Student: Which surface of the target does the binder cover?

Tutor: The target is a Panacea domain-containing protein from Bacillaceae, and the binder, a nanobody, covers a patch of helices and loops mixing aromatic and charged side chains. All structures and outcomes here are computed, not measured.

Student: I'll number each chain sequentially, without an antibody scheme.

The target is: MYEALMIAFYFINRSVPNTNESVTNLKLQKLLYYAQGFYIARHPNRELLFPDTIEAWVHGPVVPNVYRHFSNYKYHDIVEQHEVNIAPEDIEVLDMVWETFRNFSGKELERITHQEEPWLNARNNLAWHQYSNTPIDPYFIADYFEREYLGGV

The starting binder is: DVQLVESGGGLVHPGGSLRLSCAASGRTSTILAMGWFRQAPGKDREFVAAIKFLFGRTYYADSVQGRFTISRDNDKNSVYLQMNSLKPEDTAVYYCAASMLHIGVRDEEKYDYWGRGTQVTVSS

Predicted structure:
């Protein structure tokens, strides 16, 4: 299990600023959401990738402590490089997430997450612009990804 | 933007086979699903088959299950529809479609890009 900020640094290291593969704070939050859900879904013991809470904000799923950490960038590309200590087997899940979503903007990912049950269910009683700090259950995210992405019959 | 070009349509006898192709070009890296829809004269356009790009899950209309197979070629951003055991009821214009979404693959309203269509005629 890692701090969400270390996972965030991994994706930031993969960023290509000033291209479609750049990472803004908004995009970073969506990458963390997908990384958590897919990690749990693919891990035999359903372990969390990170213990940090994911919340259903207006603009989609957010890890608030990571969001606040990069808030000084506002809407601009995050341009940083960090050493990270992530086990090679766990990097495989992060790379799958990156390769799948690297060319999506934060706004495109927001649109996708607004149609997914984890965000919709957490927002069920709210107006579209209403603030919410409702936590999204990471196991519900994983169950949804298993059903919709990894799929049985 | 994404452009879709269908090919492989034509005239075939009942019980025959055809293979439709759809080549995608442009900003194809944002596509999460592709599908086939068809429209017979005087009827509404209907879902035929779809494939999700993440992990390759496939979906079929009940009327084609077991006869049609959708597949994908990642290297060329192409999808294919192998149509076996064709019936006169399969006669339609077949449209390729692509979506930036991973959900609602049966719903034509979820598809952002459409080809011009290719005619399939199954006739004695």
């Amino acid at each position: 299990m890692y701090e969400a900020l270390m996972i965030a640094f991994y994706f930031i290291n993969r960023s290509v600023p000033n291209t479609n593969e750049s990472v803004t704070n908004l995009k970073l939050q969506k990458l963390l959401y997908y990384a958590q859900g897919f990690y749990i879904a693919r891990h035999p013991n359903r372990e969390l990738l990170f213990p940090d809470t994911i919340e259903a904000w207006v603009h989609g799923p957010v890890v608030p402590n990571v969001y606040r950490h990069f808030s000084n960038y506002k809407y601009h590309d995050i341009v940083e490089q960090h050493e990270v200590n992530i086990a090679p087997e766990d990097i495989e899940v992060l790379d799958m997430v990156w390769e799948t979503f690297r060319n999506f903007s934060g706004k495109e990912l927001e649109r996708i997450t607004h149609q997914e049950e984890p965000w919709l269910n957490a927002r069920n009683n709210l107006a579209w612009h209403q603030y919410s700090n409702t936590p999204i259950d990471p196991y519900f995210i994983a169950d949804y990804f298993e059903r919709e992405y990894l799929g049985g019959v | 933007d994404v452009q879709l070009v269908e090919s492989g349509g034509g005239l075939v006898h009942p019980g025959g086979s055809l293979r439709l192709s759809c080549a995608a070009s442009g900003r194809t890296s944002t596509i999460l699903a592709m599908g086939w829809f068809r429209q017979a004269p005087g009827k509404d356009r209907e879902f035929v088959a779809a494939i999700k790009f993440l992990f390759g899950r496939t979906y079929y209309a009940d009327s084609v299950q077991g006869r049609f197979t959708i597949s994908r070629d990642n290297d060329k951003n192409s999808v294919y529809l192998q149509m076996n055991s064709l019936k006169p009821e399969d006669t339609a214009v077949y449209y390729c479609a692509a979506s930036m979404l991973h959900i609602g693959v049966r719903d034509e309203e979820k598809y952002d890009y459409w080809g011009r269509g290719t005619q399939v005629t199954v006739s004695s």

What consequence does L32F, in CDR1, have for binding?

Tutor: Essentially none is predicted. Leu32 packs on the target's Phe104 and Ile112; phenylalanine keeps Phe104 and trades Ile112 for Thr100 and Phe101. The binder gains CDR1 contacts and loses CDR2 contacts, which may cancel out. Leucine stays.

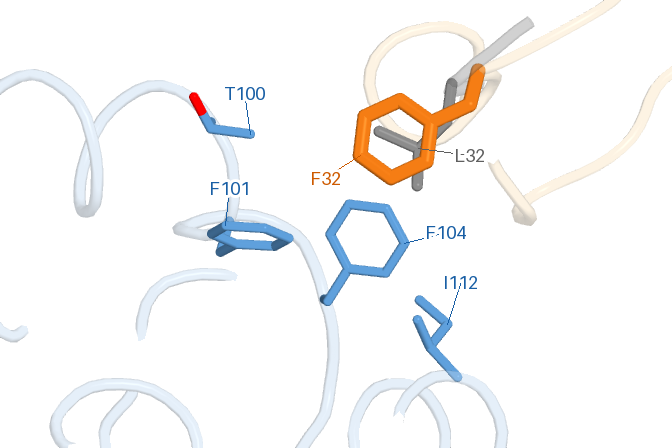
L32F near target Thr100, Phe101, Phe104 and Ile112, with the old side chain gray, the new one orange and target residues blue. Only one of the repeated predictions is pictured each time, with dashes for its possible hydrogen bonds; only those that persist from model to model count as bonds in the text.

Student: With S29N in CDR1 and M100Q in CDR3, would the binder hold on more firmly?

Tutor: Yes, more firmly in the model. Ser29 and Met100 only graze the target, whereas the new amides form hydrogen bonds, Asn29 to target Asn103 and Gln100 to target Arg111. The binder's Arg27 also engages Asn103 and Glu108. Polar partners seem to suit this patch, though neither replacement can be credited alone. This variant becomes the current lead.

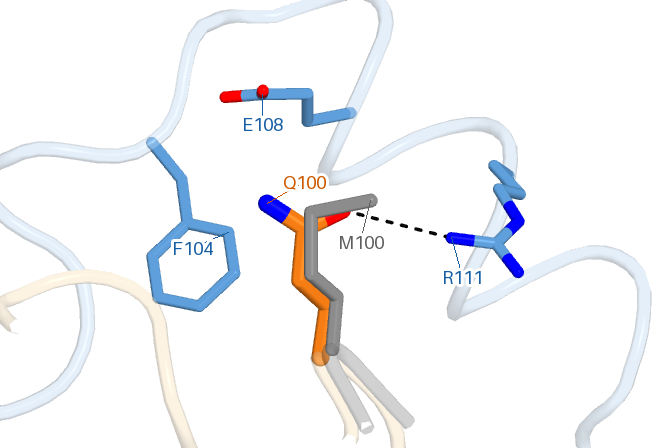
M100Q with target Phe104, Glu108 and Arg111.

Student: What's the verdict on H102F, in CDR3?

Tutor: Unfavourable, with weaker predicted binding. His102 hydrogen-bonds to the target's Glu116 and Tyr149 and packs against Tyr144 and Glu148. Phenylalanine just rests on Phe101 and Tyr149. Its ring has no nitrogens for hydrogen bonding, which probably explains the loss.

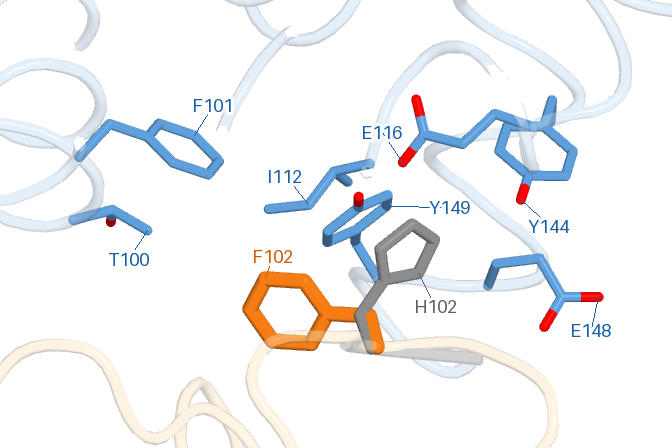
H102F with target Phe101, Glu116, Tyr144, Glu148 and Tyr149.

Student: How does R27K, in CDR1, look for binding?

Tutor: Poor; modelled binding deteriorates. Arg27 forms a salt bridge with target Glu108 and a hydrogen bond to the backbone of Asn103, while lysine finds no stable partner. Positive charge alone seems insufficient: arginine's longer reach and broad guanidinium group may let it span both.

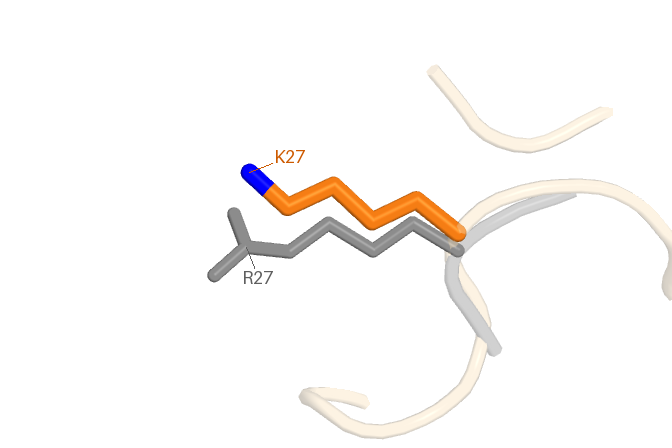
R27K, with the old binder laid onto the new pose and no target residue close enough to draw.

Student: Does combining R57Y in CDR2 with H102F enhance binding?

Tutor: No, it reduces predicted binding. Arg57 hydrogen-bonds to the backbone of target Gly151, and tyrosine moves that bond to Leu150. Phe102 again forfeits histidine's hydrogen bonds, packing only on Tyr149. H102F is unfavourable alone, so tyrosine need not be to blame, but it offers no rescue.

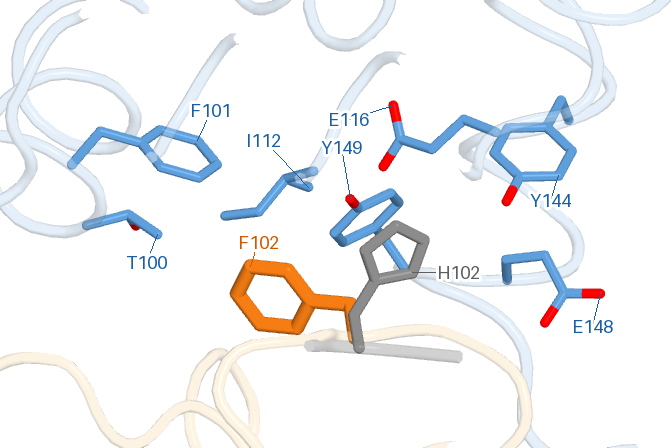
H102F in the double variant, with target Glu116, Tyr144, Glu148 and Tyr149.

Student: What does F55Q, in CDR2, do to binding?

Tutor: Binding is predicted to become stronger. In the current lead Phe55 packs on target Leu150, and glutamine does the same, so the contacts don't explain the gain. Perhaps a polar side chain is more comfortable at this edge. Gln55 is carried forward.

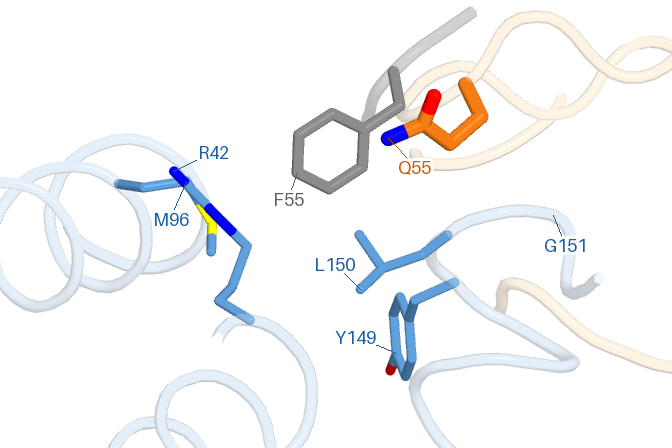
F55Q with target Arg42, Met96, Tyr149 and Leu150.

Student: Would T30K in CDR1 with L54W in CDR2 give a firmer hold?

Tutor: No, the expected hold is far weaker. Thr30 packs on target Asn103 and Phe104, and Leu54 on Tyr149. With both replaced, the binder has no reliable placement, so the new contacts are unknown. The larger side chains may crowd the interface, but either could be responsible.

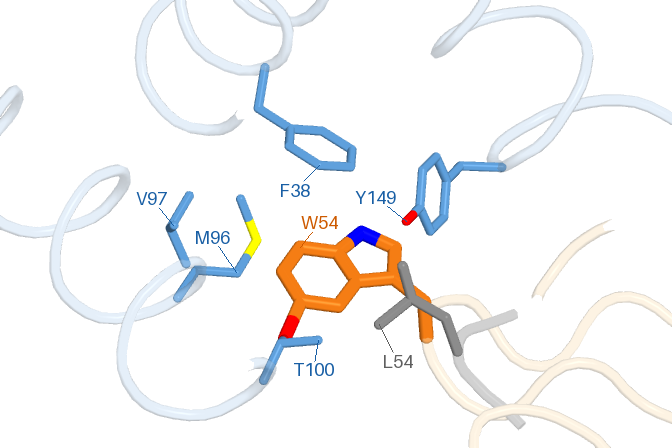
L54W with target Phe38, Met96, Thr100 and Tyr149.

Student: What's the verdict on T30N with H102M?

Tutor: Very unfavourable, with much weaker computed binding. Asn30 keeps target Phe104 and trades Asn103 for a hydrogen bond to Glu108. Methionine packs on Phe101 and Tyr149 but loses the hydrogen bonds His102 now makes to Tyr144 and Tyr149. That echoes H102F, although T30N may contribute.

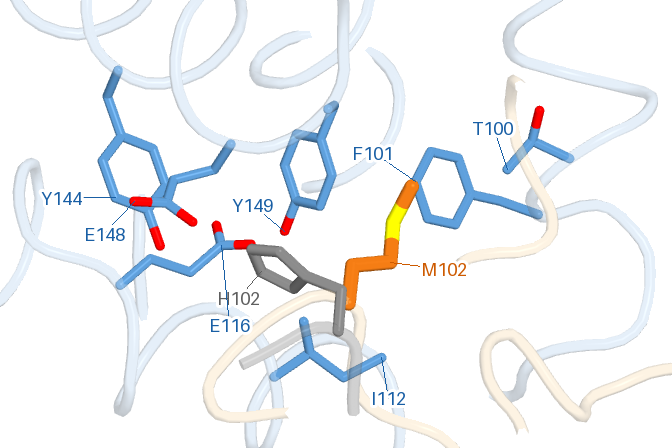
H102M with target Phe101, Tyr144, Glu148 and Tyr149.

Student: How does Q100I look?

Tutor: Poor; predicted binding declines. Gln100 hydrogen-bonds to target Glu108 in the current lead, while isoleucine merely packs on Glu108 and Arg111. The binder's His102 also loses its bond to Tyr144. A hydrocarbon side chain is probably a poor partner for these charged residues.

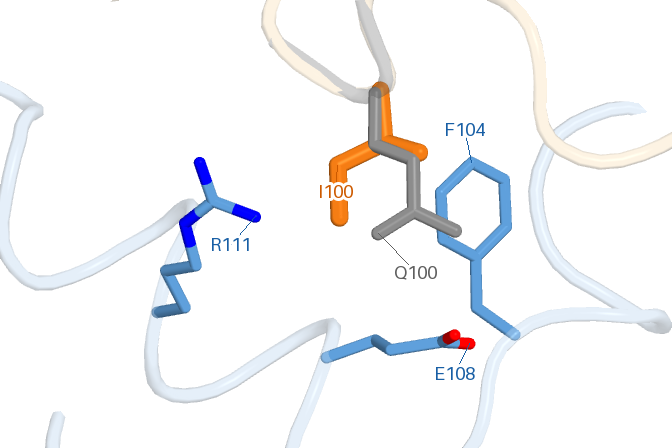
Q100I with target Phe104, Glu108 and Arg111.

Student: Does N29H, together with D112E in CDR3, enhance binding?

Tutor: No, it sharply reduces modelled binding. His29 packs on target Asn103 just as Asn29 does, and the binder's Glu112 keeps aspartate's salt bridge to target Arg111. Both side chains are larger, but the contacts neither explain the drop nor single out a cause.

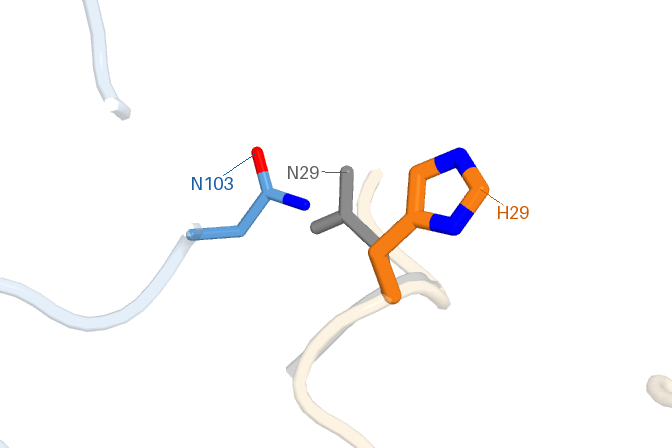
N29H with target Asn103.

Student: What consequence does L101I, in CDR3, have?

Tutor: Predicted binding becomes weaker. Leu101 lies against the target's Ile112 and Gln115, whereas isoleucine packs on Arg111 instead. The two are equally large, but isoleucine branches nearer the backbone, so shape seems to matter here.

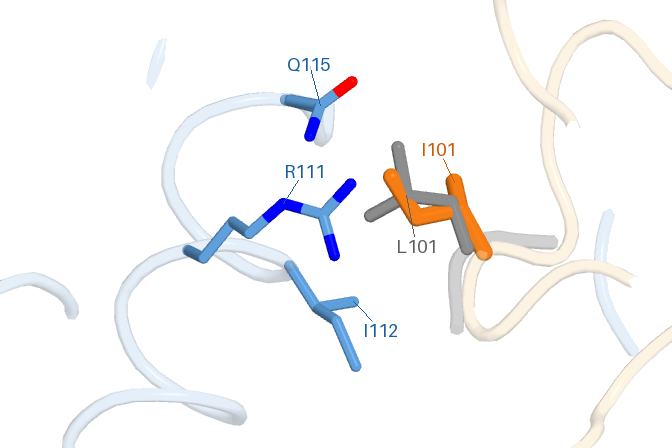
L101I with target Arg111, Ile112 and Gln115.

Student: Would R27A make the binder hold more firmly?

Tutor: No, far less firmly in the prediction. Alanine is too short and uncharged to keep arginine's links to target Glu108 and the Asn103 backbone, and the binder's His102 loses its bond to Tyr144. Together with R27K, this points to a need for arginine itself.

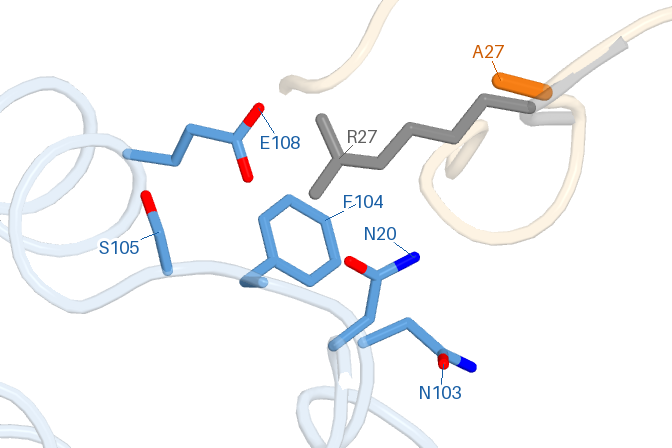
R27A with target Asn103, Phe104, Ser105 and Glu108.

Student: What's the verdict on L32F with L54Y?

Tutor: Unfavourable, with weaker expected binding. Phe32 adds target Thr100 and Phe101 to leucine's contact with Phe104, and Tyr54 packs on Tyr149 as Leu54 does. The binder's His102 slips off Glu116. Since L32F is neutral in the starting design, suspicion falls on tyrosine's bulk, though the background differs.

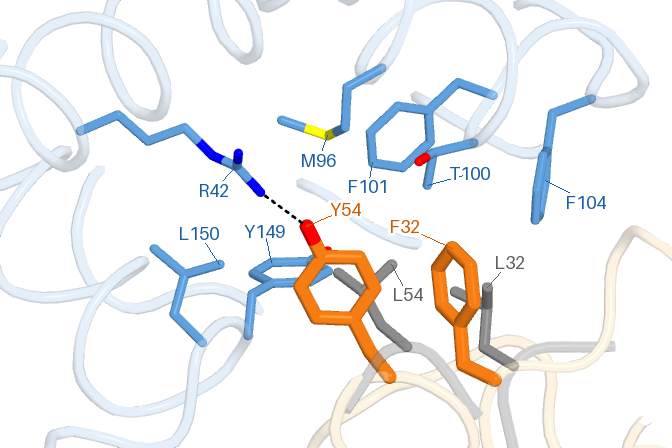
L32F and L54Y with target Thr100, Phe101, Phe104 and Tyr149.

Student: How does D112W look?

Tutor: Poor; computed binding deteriorates. Tryptophan packs on target Arg111 in place of aspartate's salt bridge. The cause could be the lost charge, the added bulk or both.

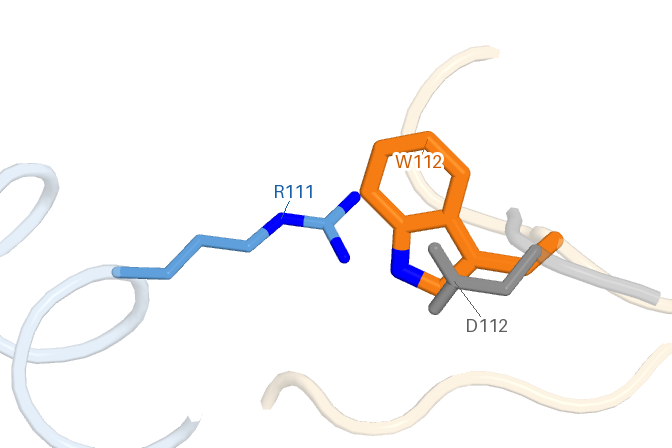
D112W with target Arg111.

Student: Does Q55R, together with I103S in CDR3, enhance binding?

Tutor: Yes, it greatly enhances predicted binding. The binder's Ile103 packs on target Gln115, while the smaller serine hydrogen-bonds to Tyr144 and packs on Glu148, taking over contacts that His102 gives up. Arg55 keeps glutamine's packing on Leu150 but sits near the like-charged target Arg42. Serine's hydroxyl offers the more obvious explanation, yet no variant separates the replacements. Both enter the current lead.

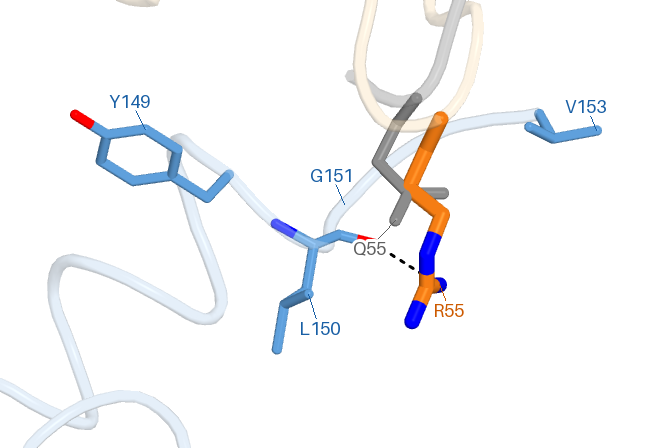
Q55R with target Tyr149, Leu150, Gly151 and Val153.

Student: What does D112S do to binding?

Tutor: Predicted binding is about unchanged, although serine gives up the salt bridge to target Arg111 and makes no lasting contact. That bridge therefore seems dispensable, and the trouble with D112W is more likely bulk. Aspartate stays.

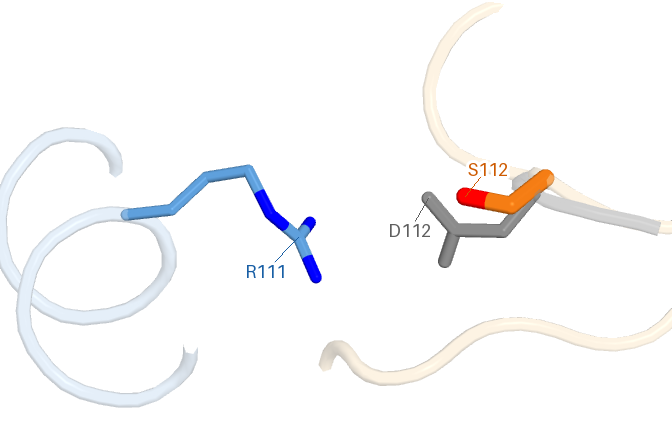
D112S with target Arg111.

Student: Would R55F with H102L give a firmer hold?

Tutor: No, a far weaker one in the model, and the binder sits differently. Phe55 leaves arginine's place by target Leu150 for Phe38, Met96, Thr100, Phe101 and Tyr149. His102 now bonds to the Glu148 backbone and packs on Tyr149; leucine instead packs on Glu116 and bonds to Gln115 through its own backbone. The extra hydrophobic packing apparently fails to compensate, and both replacements may contribute.

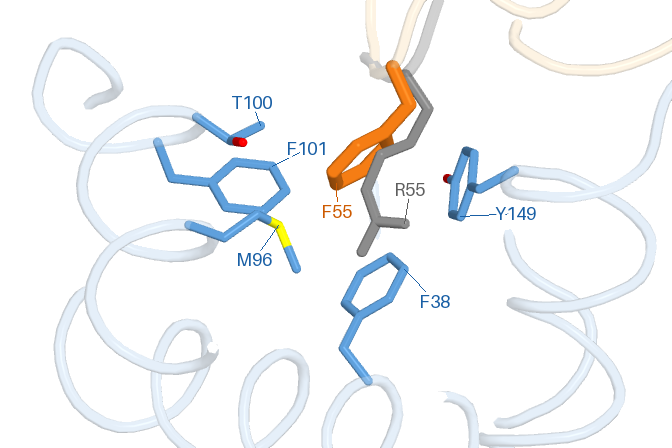
R55F with target Phe38, Met96, Thr100, Phe101 and Tyr149, the old binder laid onto the new pose.

Student: Which design is best overall?

Tutor: The one carrying S29N, F55R, M100Q and I103S, which has a confidently modelled interface and is predicted to bind far better than the start.

Its sequence is: DVQLVESGGGLVHPGGSLRLSCAASGRTNTILAMGWFRQAPGKDREFVAAIKFLRGRTYYADSVQGRFTISRDNDKNSVYLQMNSLKPEDTAVYYCAASQLHSGVRDEEKYDYWGRGTQVTVSS

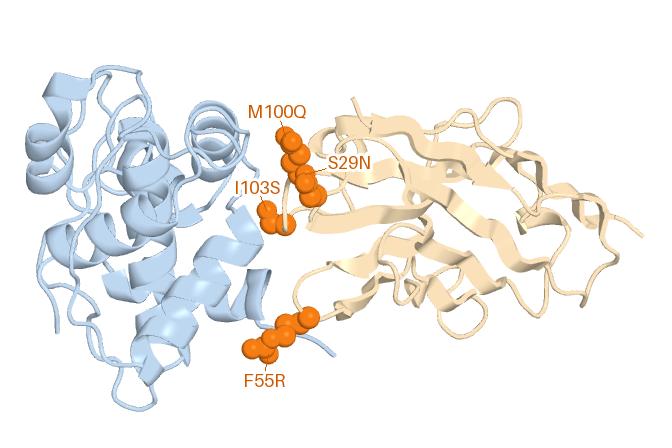
The final complex, with the target pale blue, the binder pale orange and side chains that differ from the start as orange spheres.

Student: So what does this target want from a binder?

Tutor: The predictions favor arginine at binder position 27, spanning target Glu108 and the Asn103 backbone, and histidine at 102, hydrogen-bonding around target Glu148 and Tyr149. They favor glutamine at 100, facing target Glu108 and Arg111, and leucine at 101, against target Ile112 and Gln115. Asn29, Arg55 and Ser103 belong to the best design, though each arrives with another replacement; glutamine alone does beat phenylalanine at 55. The binder's Thr30, Leu32 and Leu54 supply packing, and its Lys52 pairs with target Glu148.

They disfavor replacing Arg27, hydrophobic replacements at 100 or 102, isoleucine at 101 and bulk at 112, and less certainly large rings at 54. Overall, they favor well-placed hydrogen bonds and closely fitting leucines over extra hydrophobic bulk.